# Nanobody variants against a DUF4286 family protein

The target is a DUF4286 family protein: MLIYNTTFQVDDAVHDNFLIWIKESYIPEVQKHGTLKAPRICRILSHRDDGSSYSLQWEVESSGLLHRWHMEQGVRLNDELTKIFKDKVVGFPTLMEIVE

The starting nanobody, numbered sequentially and not by an antibody scheme: AVQLQASGGGFVQPGGSLRLSCAASGFNFFFYSMGWFRQAPGKEREFVSAIRALEGTTYYADSVKGRFTISRDNSKNTVYLQMNSLRAEDTATYYCARTSFDDDGGVYIPEEYSVWGQGTQVTVSS

All structures and binding effects described here come from prediction, not measurement.

## Candidate 1: F31W

With F31W in place, the binder is predicted to bind far better than the starting design. The start has no dependable pose, whereas W31, in CDR1, settles against the target's strand residue Y4 and helix residues L66, W69 and H70, and hydrogen bonds to H70. The larger ring plausibly bridges strand and helix well enough to anchor the loop. This candidate becomes the reference, the best design so far, on which changes are made and judged.

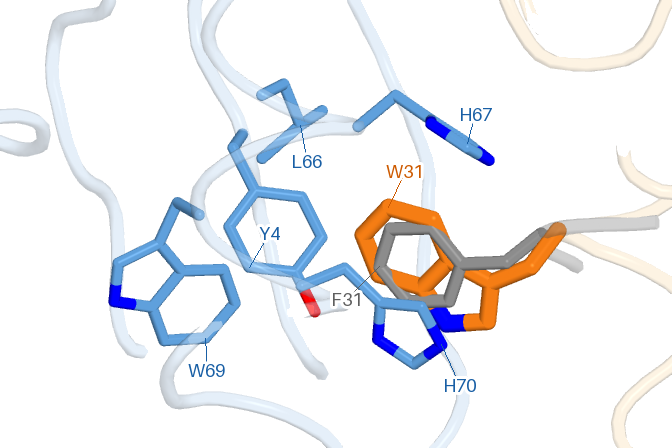
F31W, with the old side chain in gray, the new one in orange, and target residues Y4, L66, H67, W69 and H70 in blue. Dashes in these pictures mark polar contacts in a single prediction; some don't hold up in repeat predictions, and the text doesn't count them.

## Candidate 2: D102Y

Engineered into the reference, D102Y leaves predicted binding about the same. In CDR3, D102 only grazes target H67, while tyrosine rests against target S63 and H67 and hydrogen bonds to S63. The added contacts bring no clear benefit, and they do not reveal why. The change is not kept.

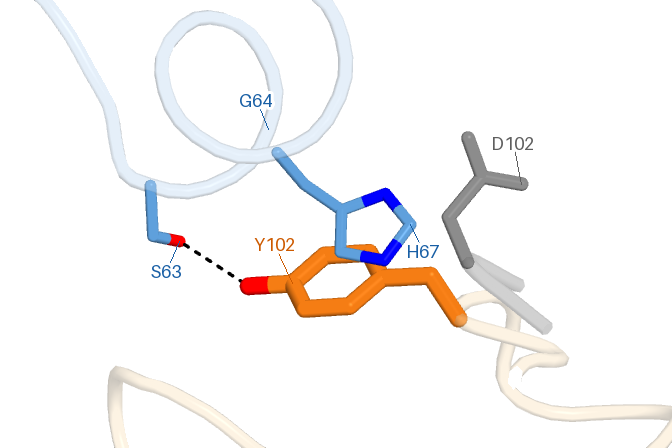
D102Y beside target S63, G64 and H67.

## Candidate 3: F30A

This candidate carries F30A and is predicted to underperform the reference by a wide margin. F30, in CDR1, lies against the target's strand residues Y4, P93, T94 and L95. With only alanine's methyl group there, the binder cannot be placed reliably, which suggests that covering this largely hydrophobic patch helps hold it in position. F30 stays.

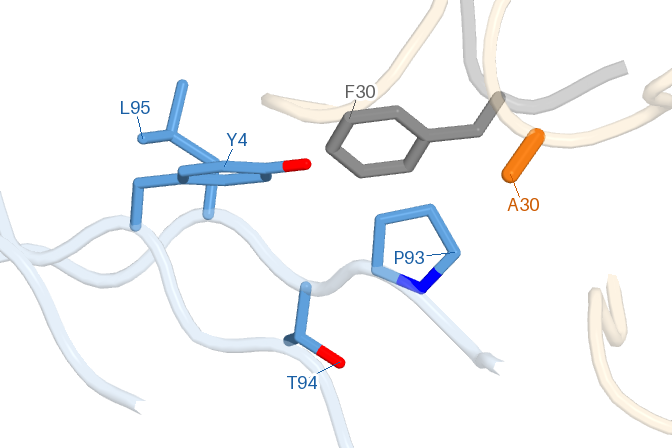
F30A beside target Y4, P93, T94 and L95.

## Candidate 4: L54R

The model estimates that L54R greatly diminishes binding. L54, in CDR2, nestles against target helix residues S63, L66 and H67, and the arginine variant has no convincing pose. A long, charged side chain is probably costly to bury where a compact hydrophobic one fits. The reference keeps L54.

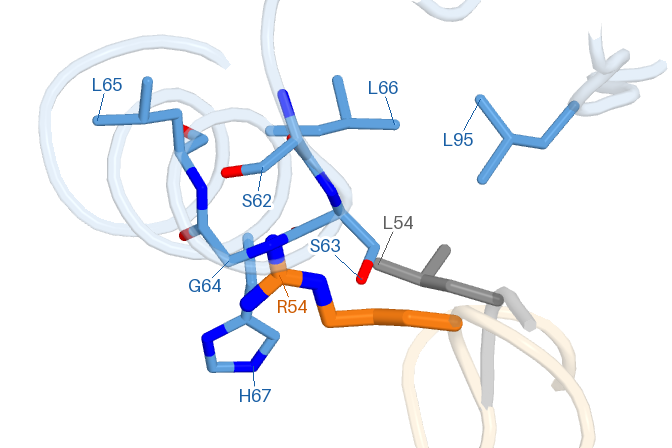
L54R laid onto the earlier design's pose, with target S62, S63, G64, L65, L66, H67 and L95.

## Candidate 5: W31V

The W31V variant probably binds far worse, according to the prediction. W31 spans target Y4, L66, W69 and H70, and with valine the binder's placement becomes uncertain. A short, branched side chain is presumably unable to cover that surface, hydrophobic though it is. W31 stays.

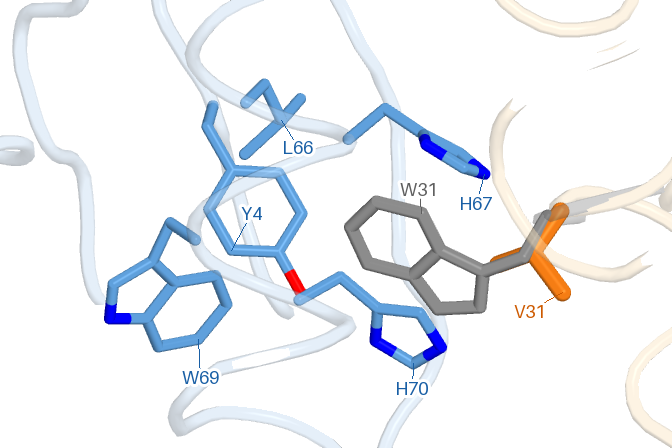
W31V laid onto the earlier design's pose, with target Y4, L66, H67, W69 and H70.

## Candidate 6: W31F+G106D

With W31F+G106D, the modelled binder appears to bind far less tightly. The first change removes the tryptophan that lies across target Y4 and the helix and hydrogen bonds to target H70. The second puts a charge in place of a flexible CDR3 glycine that has no consistent target contact. No reliable pose emerges. The starting design also has F31 and lacks one, so suspicion falls there, but G106D may contribute. Neither change is kept.

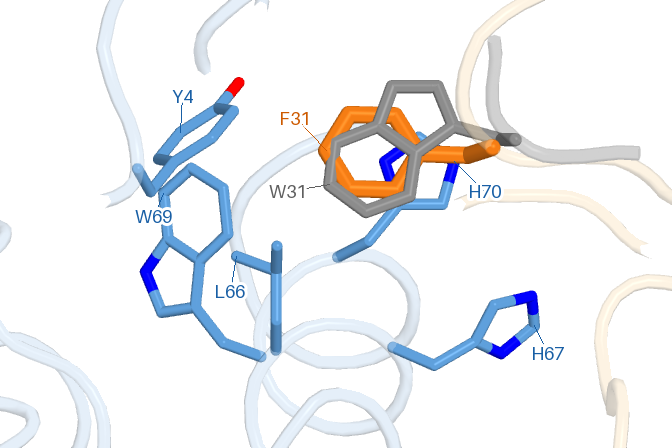
W31F beside target Y4, L66, H67, W69 and H70.

## Candidate 7: F30V

With F30V in place, the binder is expected to bind far worse. The ring covering target Y4, P93, T94 and L95 is gone, and so is any well-defined pose. Since valine fares like alanine, this patch seems to need the reach and flat face of phenylalanine. The reference is unchanged.

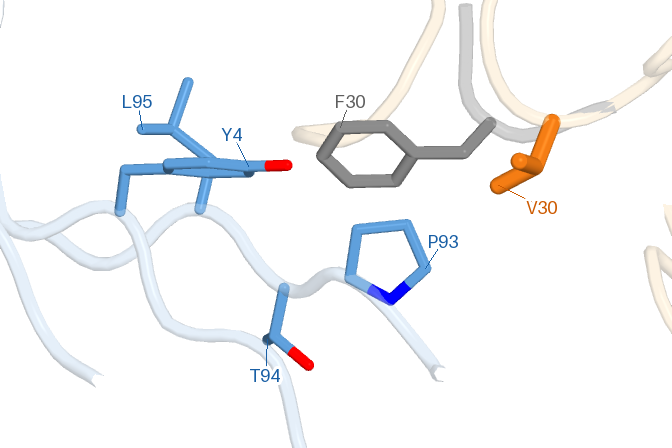
F30V beside target Y4, P93, T94 and L95.

## Candidate 8: S100E+D102Y

Introduced into the reference, S100E+D102Y tightens predicted binding. In CDR3, S100 has a backbone hydrogen bond to target H67, which E100 merely brushes. Y102 replaces aspartate's glancing contact with packing against target S63, G64 and H67 and a hydrogen bond to S63. Elsewhere, binder F30 loses contact with target L95.

D102Y alone makes little difference in candidate 2, so E100 appears to matter, either by itself or together with tyrosine, although its contacts here do not show how. Both changes enter the reference.

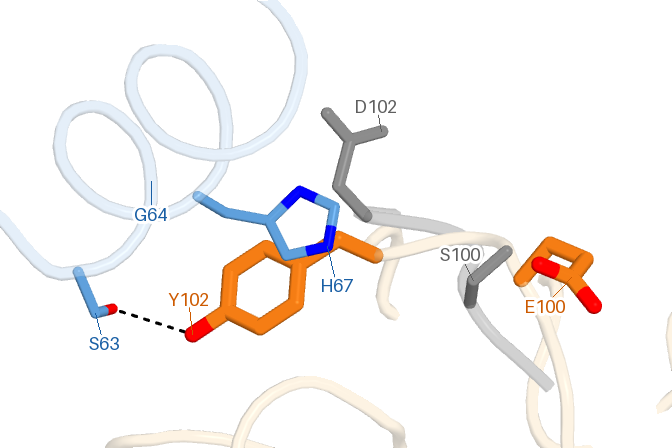
S100E+D102Y beside target S63, G64 and H67.

## Candidate 9: S114D

Carrying S114D, the binder outperforms the reference in predicted binding. Neither serine nor aspartate at this CDR3 position keeps in contact with the target, but binder E100 gains a backbone hydrogen bond to target H67. An indirect effect on loop shape or charge is possible, though the contacts do not settle it. This candidate becomes the reference.

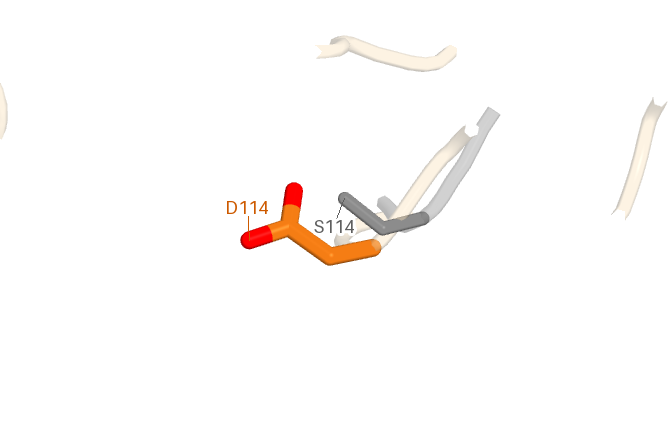
S114D, with no target residue close enough to be drawn.

## Candidate 10: N28G+F30Y

By the model's estimate, N28G+F30Y diminishes binding. In CDR1, glycine gives up N28's faint contact with target P93. Y30 still lies against P93 and hydrogen bonds to the backbone of target L95, but lacks F30's packing against target Y4 and T94. Binder W31 gains a backbone hydrogen bond to target H67 and loses contact with target W69.

Satisfying the new hydroxyl may pull the ring off its patch, or glycine may loosen the loop. The pair does not separate these possibilities, and neither change is kept.

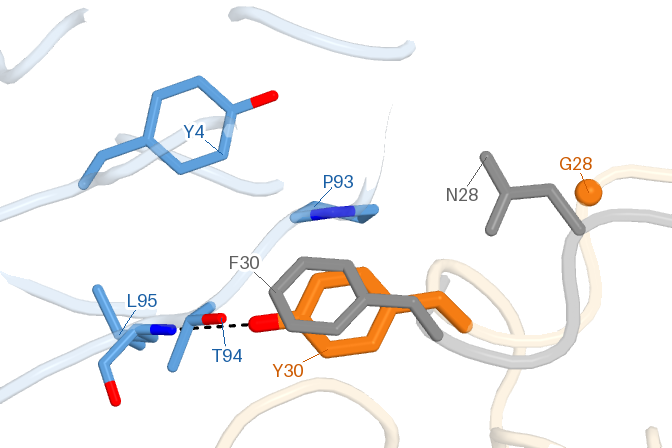
N28G+F30Y beside target Y4, P93, T94 and L95.

## Candidate 11: E55R

The E55R variant is predicted to bind far worse. E55, in CDR2, sits against target S63 and hydrogen bonds to it, whereas arginine leaves the binder without a trustworthy pose. Glutamate can accept a hydrogen bond from serine's hydroxyl, and a longer, positively charged donor probably suits that spot poorly. E55 stays.

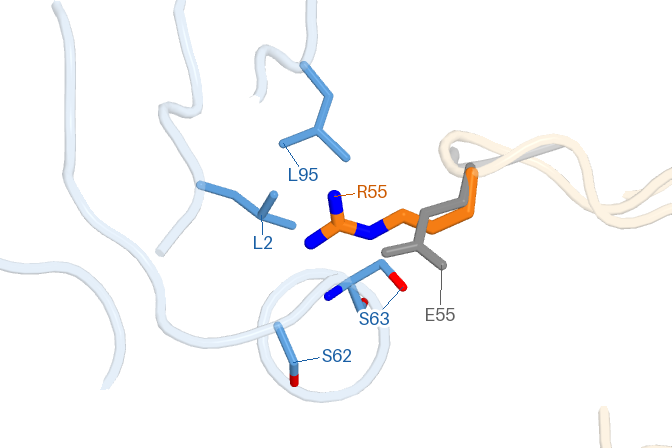
E55R laid onto the earlier design's pose, with target L2, S62, S63 and L95.

## Candidate 12: E55T+Y102N

With E55T+Y102N, computed binding appears much weaker. In the reference, binder E55 and Y102 each hydrogen bond to target S63. T55 hardly reaches that serine, and N102 retains only packing against target H67, losing S63 and G64. The shorter side chains seem to release this part of the helix, though their separate shares are unknown. Neither is carried forward.

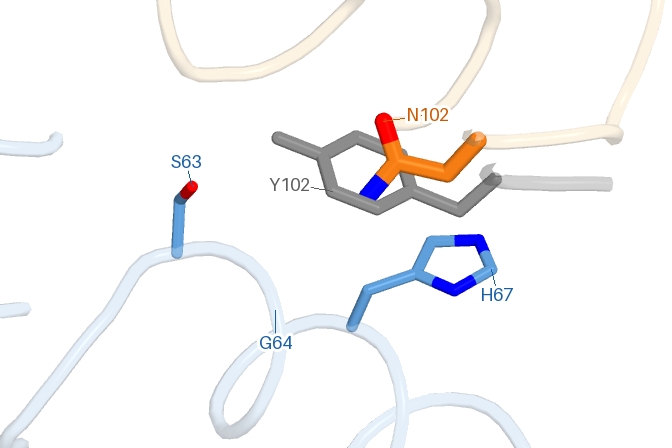
Y102N beside target S63, G64 and H67.

## Candidate 13: W31L

With W31L in place, predicted binding is far worse. Tryptophan's packing against target Y4, L66, W69 and H70 gives way to an uncertain pose. Leucine reaches farther than valine yet also falls well short, supporting the inference that this site favors a broad aromatic face. W31 is retained.

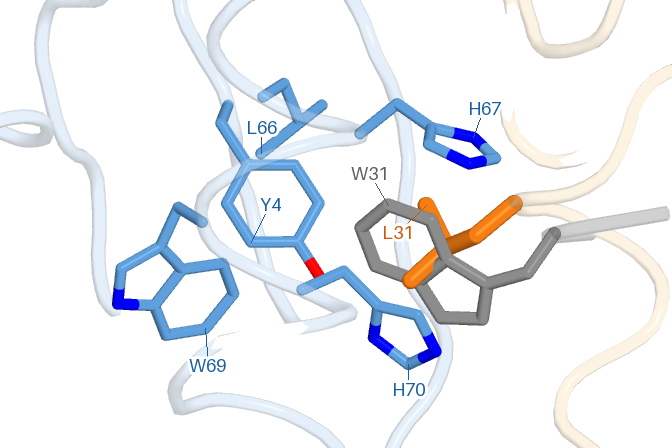
W31L beside target Y4, L66, H67, W69 and H70.

## Candidate 14: E100S

Made in the reference, E100S loosens predicted binding. Both residues form the backbone hydrogen bond to target H67, but only glutamate also lies against target M71. Its longer side chain plausibly offers useful nonpolar surface to the methionine, and its charge may matter too. This reversal isolates a contribution from E100, which stays.

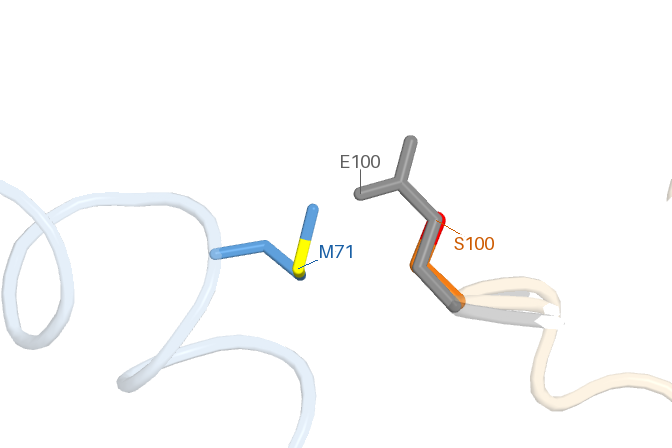
E100S beside target M71.

## Candidate 15: Y102L

This candidate bears Y102L and is computed to fall far below the reference. Y102 covers target S63, G64 and H67 and hydrogen bonds to S63, while leucine makes no lasting target contact. Binder W31 also loses its contact with target W69. A flat ring can lie close to a helix at a glycine, and leucine probably offers neither that fit nor a polar partner for serine. Y102 remains.

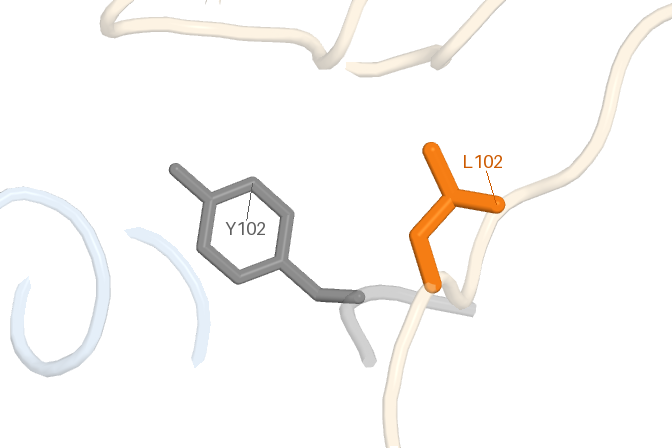
Y102L, with the old binder laid onto the new pose and no target residue close enough to be drawn.

## Candidate 16: W31Y+Y102W

The model estimates that W31Y+Y102W sharply reduces binding. In the reference, W31 bridges target Y4 and the helix, while Y102 lies over target S63, G64 and H67. With the rings exchanged, no credible pose is found. Aromatic residues are apparently not interchangeable here, although either change could account for the loss. The reference stands.

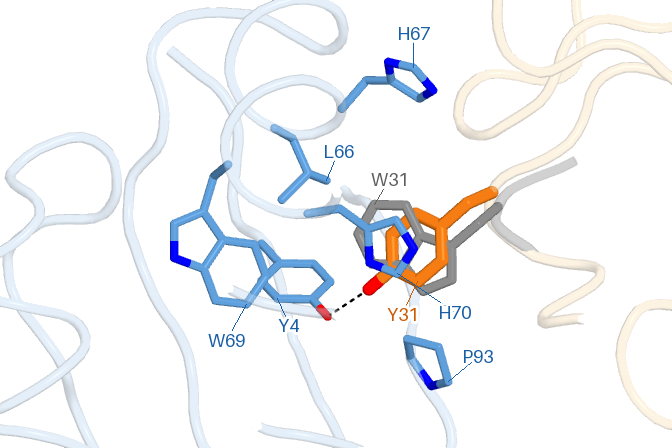
W31Y beside target Y4, L66, H67, W69, H70 and P93.

## Candidate 17: W31F

The W31F variant probably binds worse, going by the prediction. F31 still meets target Y4, L66 and H70 but misses W69, consistent with its smaller ring. New contacts of binder N28 with target H70 and binder Y32 with target M71 do not make up the difference.

Unlike the start and candidate 6, this F31 design holds a pose, perhaps because E100, Y102 and D114 now support the interface. The cost of a change can depend on its background. W31 is kept.

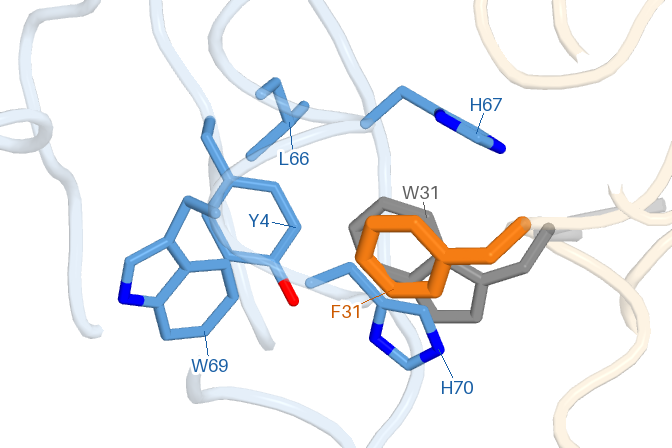
W31F beside target Y4, L66, H67, W69 and H70.

## Candidate 18: E55L+Y102Q

With E55L+Y102Q, the modelled binder appears to bind less tightly. L55 keeps glutamate's packing against target S63 but loses its hydrogen bond. Q102 rests against target H67, without tyrosine's hydrogen bond or its packing against target S63 and G64. The loss is milder than in candidate 12, possibly because leucine still covers the serine, but both positions differ between those candidates. Neither change is kept.

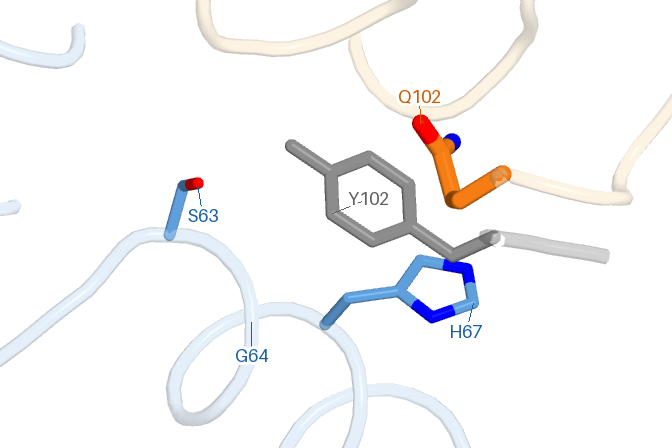
Y102Q beside target S63, G64 and H67.

## The final design

The best design overall is candidate 9, which carries F31W+S100E+D102Y+S114D. It is predicted to bind far better than the start, and its interface is modelled with moderate confidence.

Its sequence is: AVQLQASGGGFVQPGGSLRLSCAASGFNFFWYSMGWFRQAPGKEREFVSAIRALEGTTYYADSVKGRFTISRDNSKNTVYLQMNSLRAEDTATYYCARTEFYDDGGVYIPEEYDVWGQGTQVTVSS

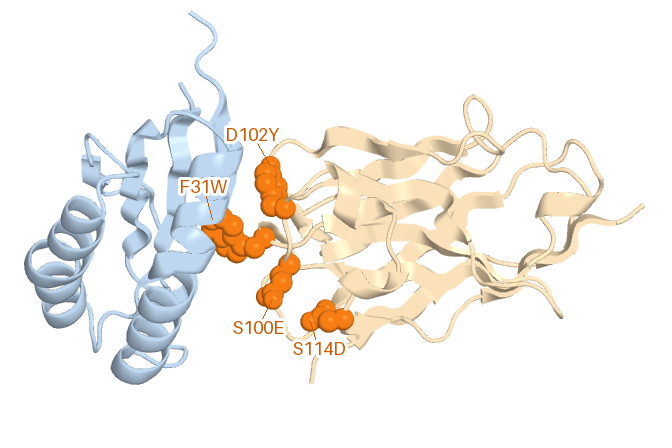
The whole final complex, with the target in pale blue, the binder in pale orange, and side chains that differ from the start as orange spheres.

## What this target wants from a binder

The predictions favor neighboring aromatic residues in CDR1. Phenylalanine at binder position 30 covers target strand residues Y4, P93 and T94, and tryptophan at 31 links target Y4 to helix residues L66, W69 and H70. In CDR2, they favor a hydrophobic leucine at 54, against target S63, L66 and H67, and a glutamate at 55 that hydrogen bonds to S63.

In CDR3, the preferred residues are glutamate at 100, which reaches target M71 and makes a backbone hydrogen bond to target H67, and tyrosine at 102, which covers target S63, G64 and H67 and hydrogen bonds to S63. Aspartate at binder position 114 improves predicted binding without steady contact of its own.

The predictions argue against aliphatic replacements for the rings at binder positions 30, 31 and 102, a smaller ring at 31, and arginine at 54 or 55. They also disfavor paired changes that give up the hydrogen bonds to target S63 or trade CDR1 packing for new hydrogen bonds.